The target is molybdenum cofactor biosynthesis protein D from Deferribacter.

Target sequence: MIKVKAFADLTKYISKDGKFETFFDNQGKSVRVKDIVDFYNIPLNDIKIILVNGKDASLETEVNDNDTVTFFSPVGGG

Starting nanobody (VHH), numbered sequentially along the chain: QVQLVESGGGLVQAGDSLRLSCAASGRTSSLHGMAWFRQAPGKEREFVAAIFFKLELTYYADSVRGRFTISKDNAKNTVNLRMNSLKSEDTAIYYCAATLGFRYGGYYPSESYDYWGQGTQVTVSS

Co-folded model of the target and the binder:
């Protein structure tokens, strides 16, 4: 499983109850950040920062089982 | 827009198999996935199975895992639900749903789906 975190205006794409994290079941497949973005249909214009395991990442970054992907919106001062 | 038409429902005996089909038409290229939900009388609509097209990942409710199989027929632009070992508790109206993306926590919430069919009745008698 891959942990997916999203903050501020992005939480609604990954959760219905305001939680800022969920799990994407990749069923053992290698995925890229863009596959997770497509699964939740997160609008690209709403994503300012992408982290994988706390490190700067892009849509092309590979994500492995047990990794964490985090999305931040362009919120204030951004 | 997208239109969804279910077929294959009917009356069967416990232990029987049944195959539901959902034909999608319209602007289907924007769809990221499709699912089956069901609603028994007096109950909330509940998730049954889903398929994410891009990676061909399939997901199942615990109550149907190992008995039901969701699949996509790319040639016919249809999604099927093969239901084996049917039980009386499987009696419900089965709805096909399609999504532009599994928002609001993924495939489980009905709110994640943008288009819905009219439903097909499945009745499983003892």
């Amino acid at each position: 499983m891959i942990k997916v975190k999203a903050f501020a205006d992005l939480t609604k794409y990954i959760s219905k109850d305001g939680k800022f994290e969920t799990f994407f079941d990749n069923q053992g497949k290698s995925v890229r950040v863009k596959d997770i973005v497509d699964f939740y249909n997160i609008p690209l214009n709403d994503i300012k920062i992408i982290l994988v395991n706390g490190k700067d990442a892009s849509l092309e970054t590979e994500v492995n089982d047990n990794d964490t992907v985090t999305f931040f919106s362009p919120v204030g001062g951004g | 827009q997208v239109q969804l038409v279910e077929s294959g429902g009917g009356l069967v005996q416990a232990g029987d198999s049944l195959r539901l089909s959902c034909a999608a038409s319209g602007r289907t290229s924007s769809l990221h996935g499709m699912a089956w939900f069901r609603q028994a009388p007096g109950k909330e609509r509940e998730f049954v199975a889903a398929i994410f097209f891009k990676l061909e990942l399939t997901y199942y409710a615990d109550s149907v895992r190992g008995r039901f199989t969701i699949s996509k027929d790319n040639a016919k632009n249809t999604v099927n639900l093969r239901m084996n070992s049917l039980k009386s508790e499987d009696t419900a109206i089965y709805y096909c749903a399609a999504t532009l993306g599994f928002r609001y926590g993924g495939y489980y919430p009905s709110e994640s789906y943008d288009y819905w069919g009219q439903g097909t009745q499945v009745t499983v008698s003892s």

All structures and binding effects described here are computed, not measured.

The predicted effect of L55D is a large loss in affinity relative to the starting design, the initial reference. Binder L55, in CDR2, rests against target V31 and D35, and its backbone hydrogen-bonds to K29. With aspartate, the complex cannot be modelled reliably. The edit probably removes a nonpolar contact with V31 while placing a negative charge beside D35.

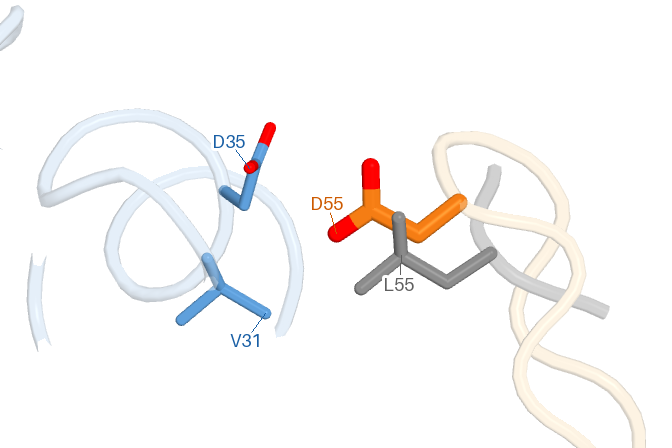
L55D near target V31 and D35, with the old side chain in gray, the new one in orange and target residues in blue. The close-ups each come from a single predicted structure, whose polar contacts are dashed; the description keeps to bonds found in a majority of the models.

Compared with the reference, G101I is predicted to bind far worse. Binder G101, in CDR3, only grazes target D38, F39, Y40 and N41, and the isoleucine variant has no dependable binding geometry. Glycine may be what lets the loop approach this stretch closely, leaving no room for a branched side chain.

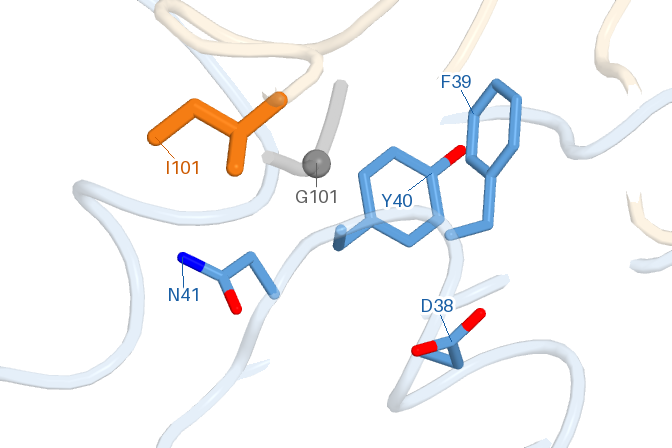
G101I with target D38, F39, Y40 and N41.

For F52S, predicted binding is sharply down. Binder F52, in CDR2, lies against F39 on a target helix, and serine still reaches that residue. Elsewhere, binder L55 gains contact with target F24, while binder R103 loses its hydrogen bond and packing with N41. A small polar side chain presumably covers F39 much less effectively than an aromatic ring does.

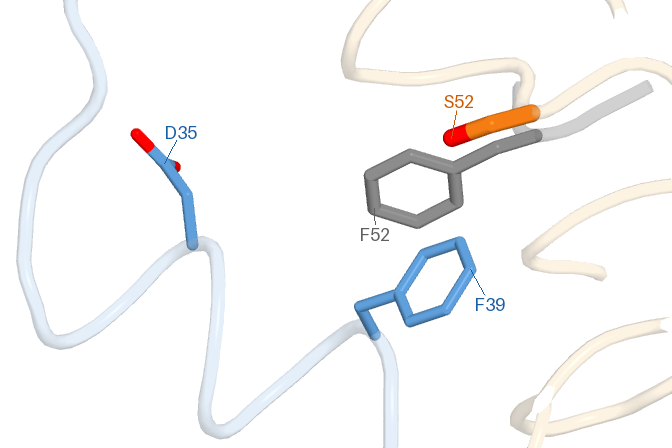
F52S with target D35 and F39.

Applied to the reference, H32R is predicted to favor binding. Binder H32, in CDR1, contacts target D38 and hydrogen-bonds to its backbone. Arginine keeps these interactions and adds a hydrogen bond to N41, while binder R103 gains one to the Y40 backbone. In exchange, binder Y59 loses contact with F39, and binder Y104 loses its backbone bonds to K12 and Y13. A long, positively charged hydrogen-bond donor appears to suit this acidic, polar patch. H32R is carried forward into the reference.

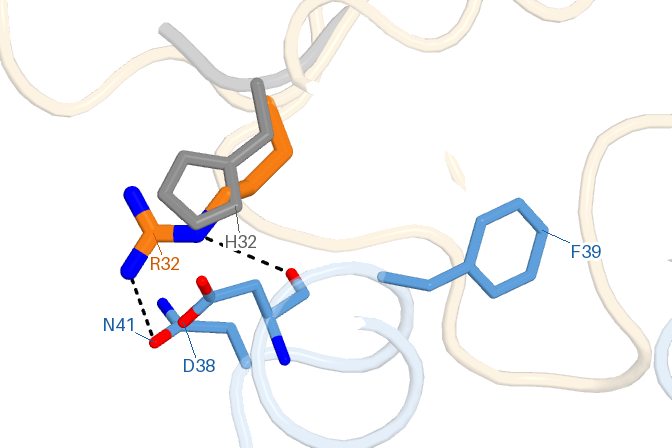
H32R with target D38, F39 and N41.

Once L100V is made, the modelled interaction is about as strong as in the reference. Binder L100, in CDR3, hydrogen-bonds to target N41 through its backbone, and valine does the same. Binder Y59 also regains contact with F39. Because the bond to N41 uses the main chain, shortening the side chain plausibly costs little. The reference keeps leucine.

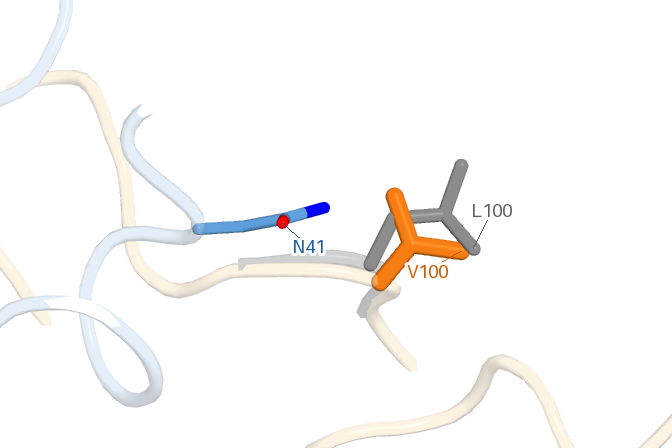
L100V with target N41.

With G101E, the complex is predicted to form far less readily. Binder G101 sits in glancing contact with target F39, Y40 and N41, and glutamate leaves the placement of the binder uncertain. A nonpolar and an acidic replacement both fare badly here, which suggests a need for glycine's small size or backbone freedom.

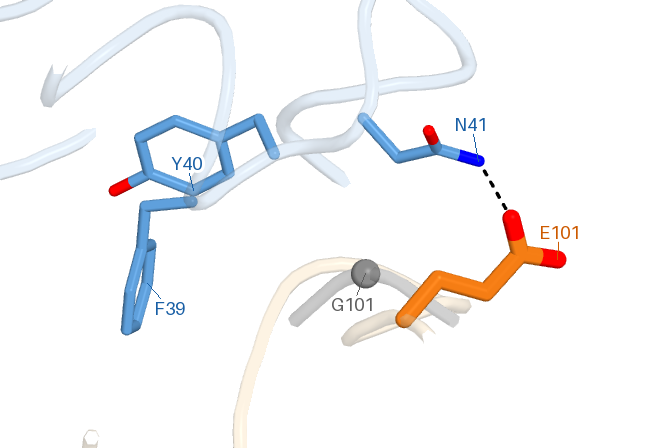
G101E with target F39, Y40 and N41.

The expected result of F52K is a large drop in affinity. In the reference, binder F52 lies against both D38 and F39 of the target. Lysine could in principle pair with D38, but no reliable complex emerges. As with serine, the likely cost is the loss of a broad nonpolar face against F39.

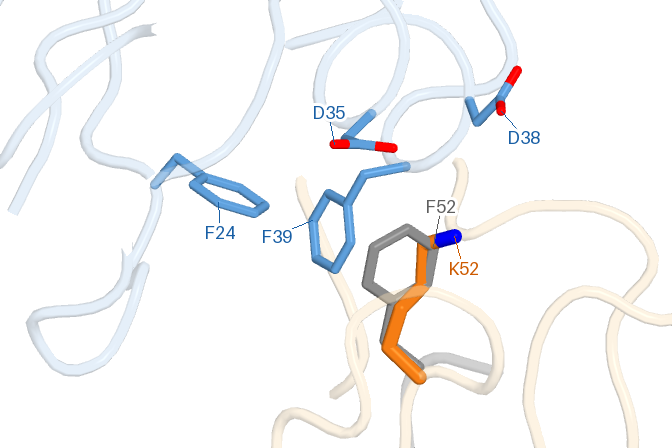
F52K with target F24, D35, D38 and F39.

Against the reference, G106L is computed to bind worse. Binder G106, in CDR3, brushes target F39, whereas leucine makes no lasting contact with the target. Binder R32 loses its hydrogen bonds to the D38 backbone and N41, and binder Y59 loses its bond to the D25 backbone. The gains lie in CDR2, where L55 bonds to target K29 through its backbone and L57 touches F24 and N26. The added bulk seems to shift the binder without contributing a contact of its own.

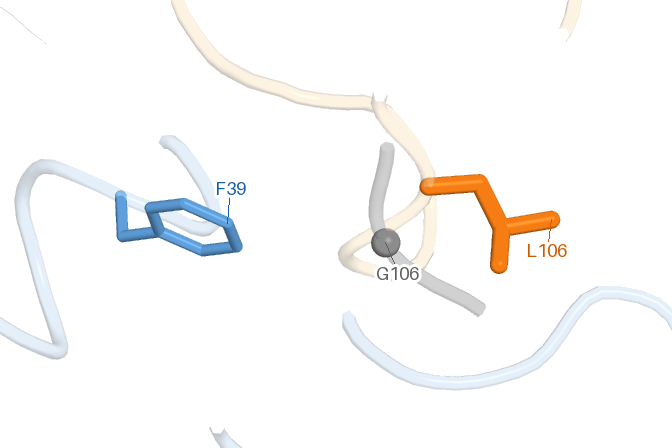
G106L with target F39.

For L57M, predicted binding is up. Binder L57, in CDR2, rests on Q27 and K29 in a target loop, while methionine rests on N26 and K29. Binder Y107, in CDR3, also gains a hydrogen bond to D25. The flexible, unbranched side chain may fit this loop more comfortably, although the contacts do not show whether the benefit is local or comes through Y107. L57M joins H32R in the reference.

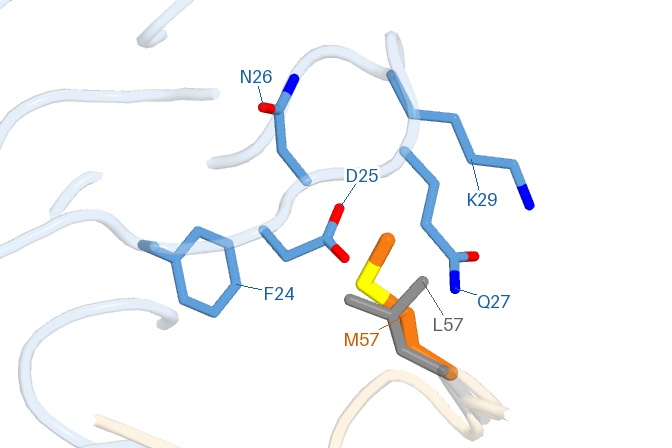
L57M with target F24, D25, N26, Q27 and K29.

Introduced into the reference, F102I is predicted to strongly disfavor binding. Binder F102, in CDR3, lies against target F39, and the two residues share a backbone hydrogen bond. The isoleucine variant cannot be positioned on the target with confidence. Hydrophobicity alone is apparently insufficient: branching next to the backbone may disturb the hydrogen bond, and the flat aromatic surface is gone.

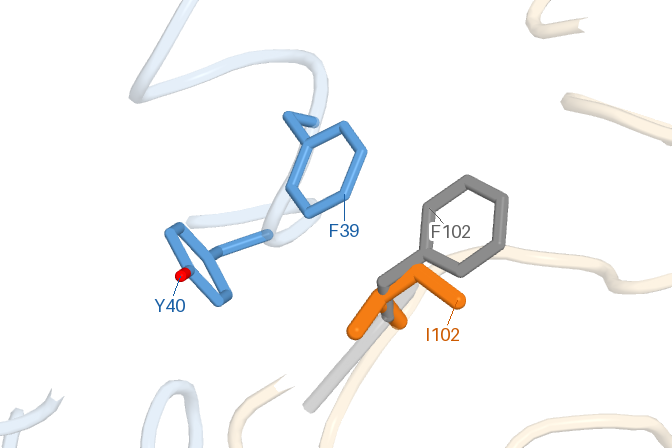
F102I with target F39 and Y40.

Once F52R is made, the modelled interaction is severely weakened. The phenylalanine it replaces covers target D38 and F39, and arginine, like lysine, gives no trustworthy bound arrangement. Taken together, the serine, lysine and arginine variants suggest that binder position 52 needs a large nonpolar side chain, despite the acidic residue nearby.

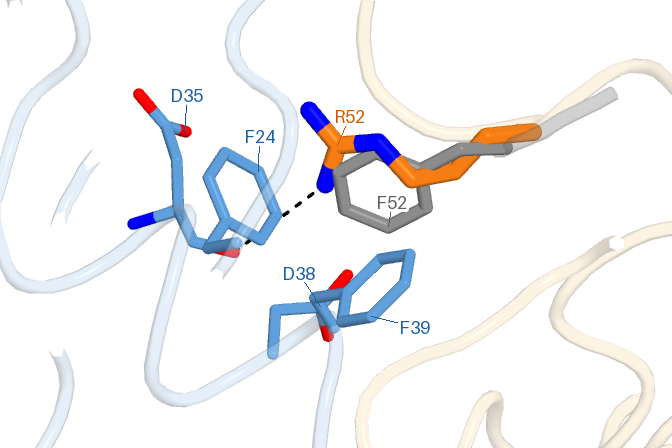
F52R with target F24, D35, D38 and F39.

With R32Y, the complex is expected to form much less readily. In the current reference, binder R32 makes a salt bridge with target D38, alongside its packing there and its hydrogen bonds to the D38 backbone and N41. Tyrosine touches both residues and keeps a bond to N41, but loses the salt bridge and the backbone bond. Binder K54 pairs with D38 while losing its packing against D35, and binder E111 gains contact with K16. Binder R103 loses its bonds to the S15 and Y40 backbones. A neutral ring seems a poor substitute for arginine's charge and flexible reach.

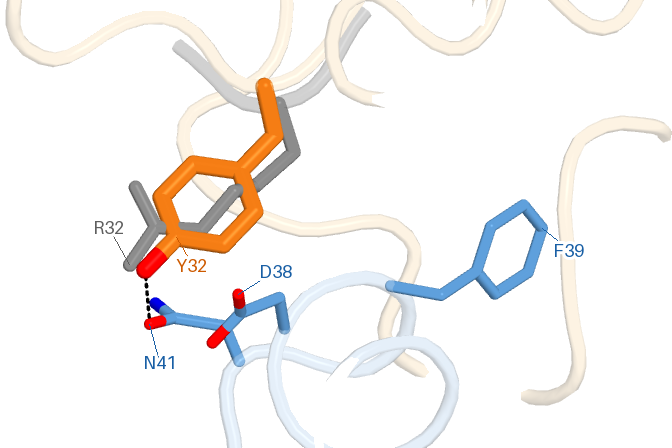
R32Y with target D38, F39 and N41.

The predicted effect of G106V is a loss in affinity. Valine gives up the light touch of binder G106 on target F39 and finds no stable contact in its place. Binder R103 also loses its hydrogen bonds to the Y40 and N41 backbones. Leucine and valine disrupt different bonds, but both results are consistent with glycine helping CDR3 adopt a shape that fits the target.

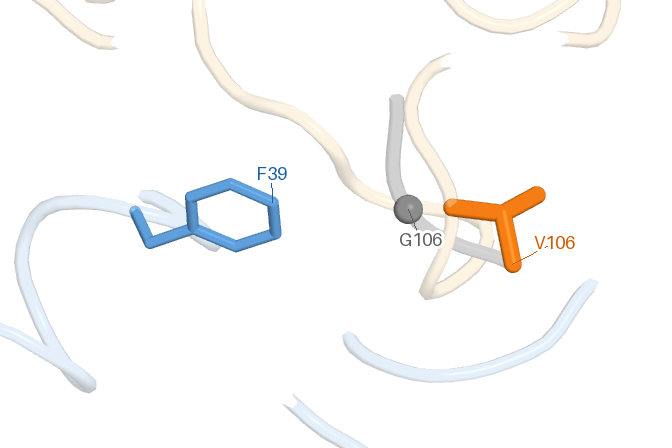
G106V with target F39.

Relative to the reference, Y59R is computed to bind far worse. Binder Y59, in CDR2, lies along target D25 and Q27 and hydrogen-bonds to the D25 backbone. Arginine replaces these interactions with a salt bridge to D25. Binder Y107 loses its own bond to D25 and touches F39 instead. The new charge pair evidently does not make up for the lost ring packing and hydrogen bonds.

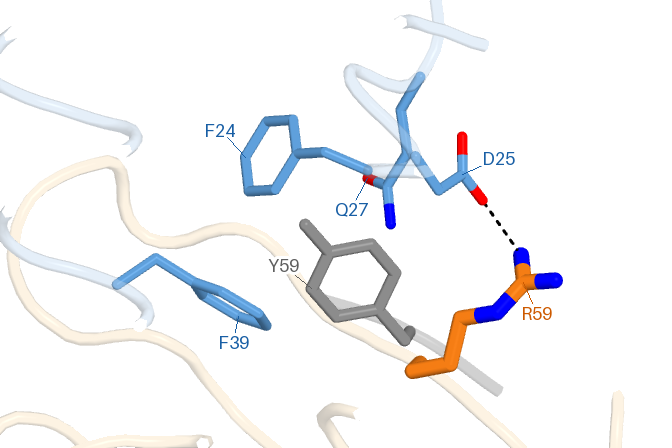
Y59R with target F24, D25, Q27 and F39.

For R32N, predicted binding is down. Asparagine at binder position 32 keeps the hydrogen bond to the target D38 backbone, but loses the packing and salt bridge with D38 and the bond to N41. As in the tyrosine variant, binder K54 pairs with D38 and loses packing against D35, and binder R103 loses its bonds to the S15 and Y40 backbones. Arginine's combination of length and charge probably explains its advantage over histidine, tyrosine and asparagine.

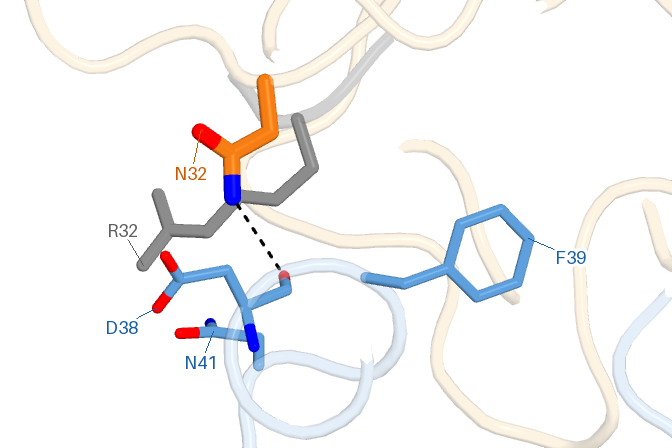
R32N with target D38, F39 and N41.

Applied to the reference, R103W is predicted to disfavor binding. Binder R103, in CDR3, rests on target Y13 and hydrogen-bonds to the backbones of S15, Y40 and N41. Tryptophan lies against Y13 and Y40 and keeps the bond to Y40, but those to S15 and N41 disappear. The extra aromatic contact seems to be worth less than the polar network it displaces.

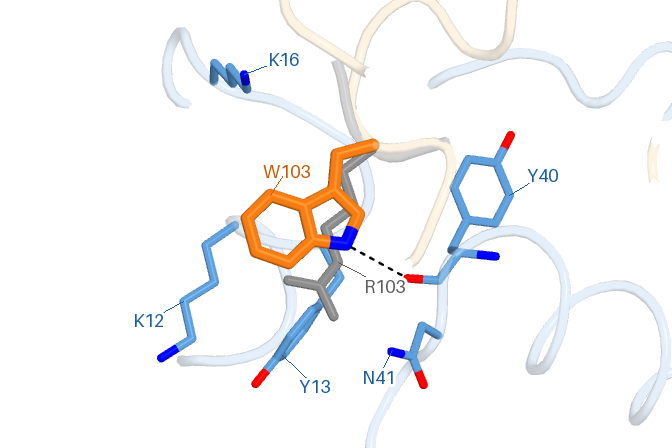
R103W with target K12, Y13, K16, Y40 and N41.

Once G105L is made, the modelled interaction is greatly weakened. Binder G105, in CDR3, skims target I14 and T22, while leucine holds no persistent contact. Nearby, binder R103 loses its hydrogen bonds to the S15, Y40 and N41 backbones. A bulky side chain here probably reshapes the loop and draws R103 away from its partners.

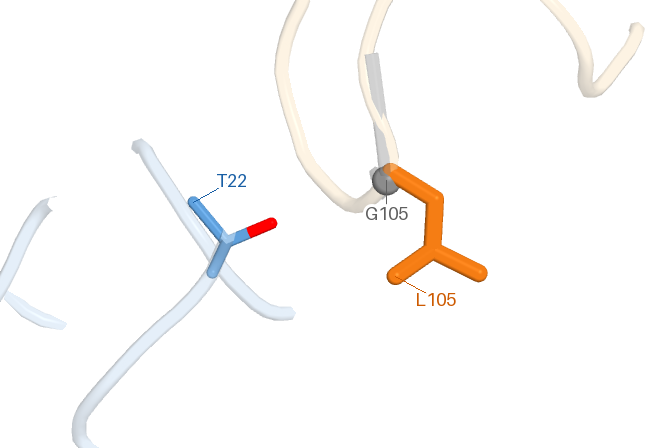
G105L with target T22.

The best design overall is the starting nanobody with H32R+L57M. It is predicted to bind far better than the start, and its interface is modelled with confidence.

Final sequence: QVQLVESGGGLVQAGDSLRLSCAASGRTSSLRGMAWFRQAPGKEREFVAAIFFKLEMTYYADSVRGRFTISKDNAKNTVNLRMNSLKSEDTAIYYCAATLGFRYGGYYPSESYDYWGQGTQVTVSS

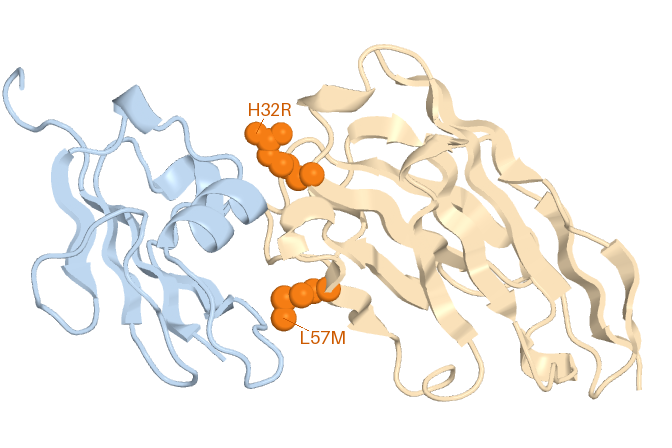
The final complex, with the target in pale blue, the binder in pale orange and the side chains changed by H32R+L57M as orange spheres.

The predictions favor a binder that covers target F39 with aromatic side chains and forms hydrogen bonds around it. Phenylalanine is preferred at binder positions 52 and 102. Arginine is preferred at 32, where it engages target D38 and N41, and at 103, where it contacts Y13 and the surrounding backbone. In CDR2, the models favor leucine at 55 against target V31 and D35, methionine at 57 against N26 and K29, and tyrosine at 59 along D25 and Q27. Binder K54, T58, Y104 and Y107 also contact the target, at D35 and D38, Q27, K16 and D25 respectively, but remain untested. Position 100 bonds through its backbone and accepts leucine or valine.

The predictions argue against replacing the CDR3 glycines at 101, 105 and 106 with bulkier residues, even though these glycines make little contact. They also disfavor an acidic side chain at 55, a polar or charged one at 52, isoleucine at 102, and the neutral replacements tried for the arginines at 32 and 103. A nearby target aspartate is not reason enough to add positive charge: arginine improves predicted binding at 32, but greatly reduces it at 52 and 59, where it displaces a well-placed aromatic ring.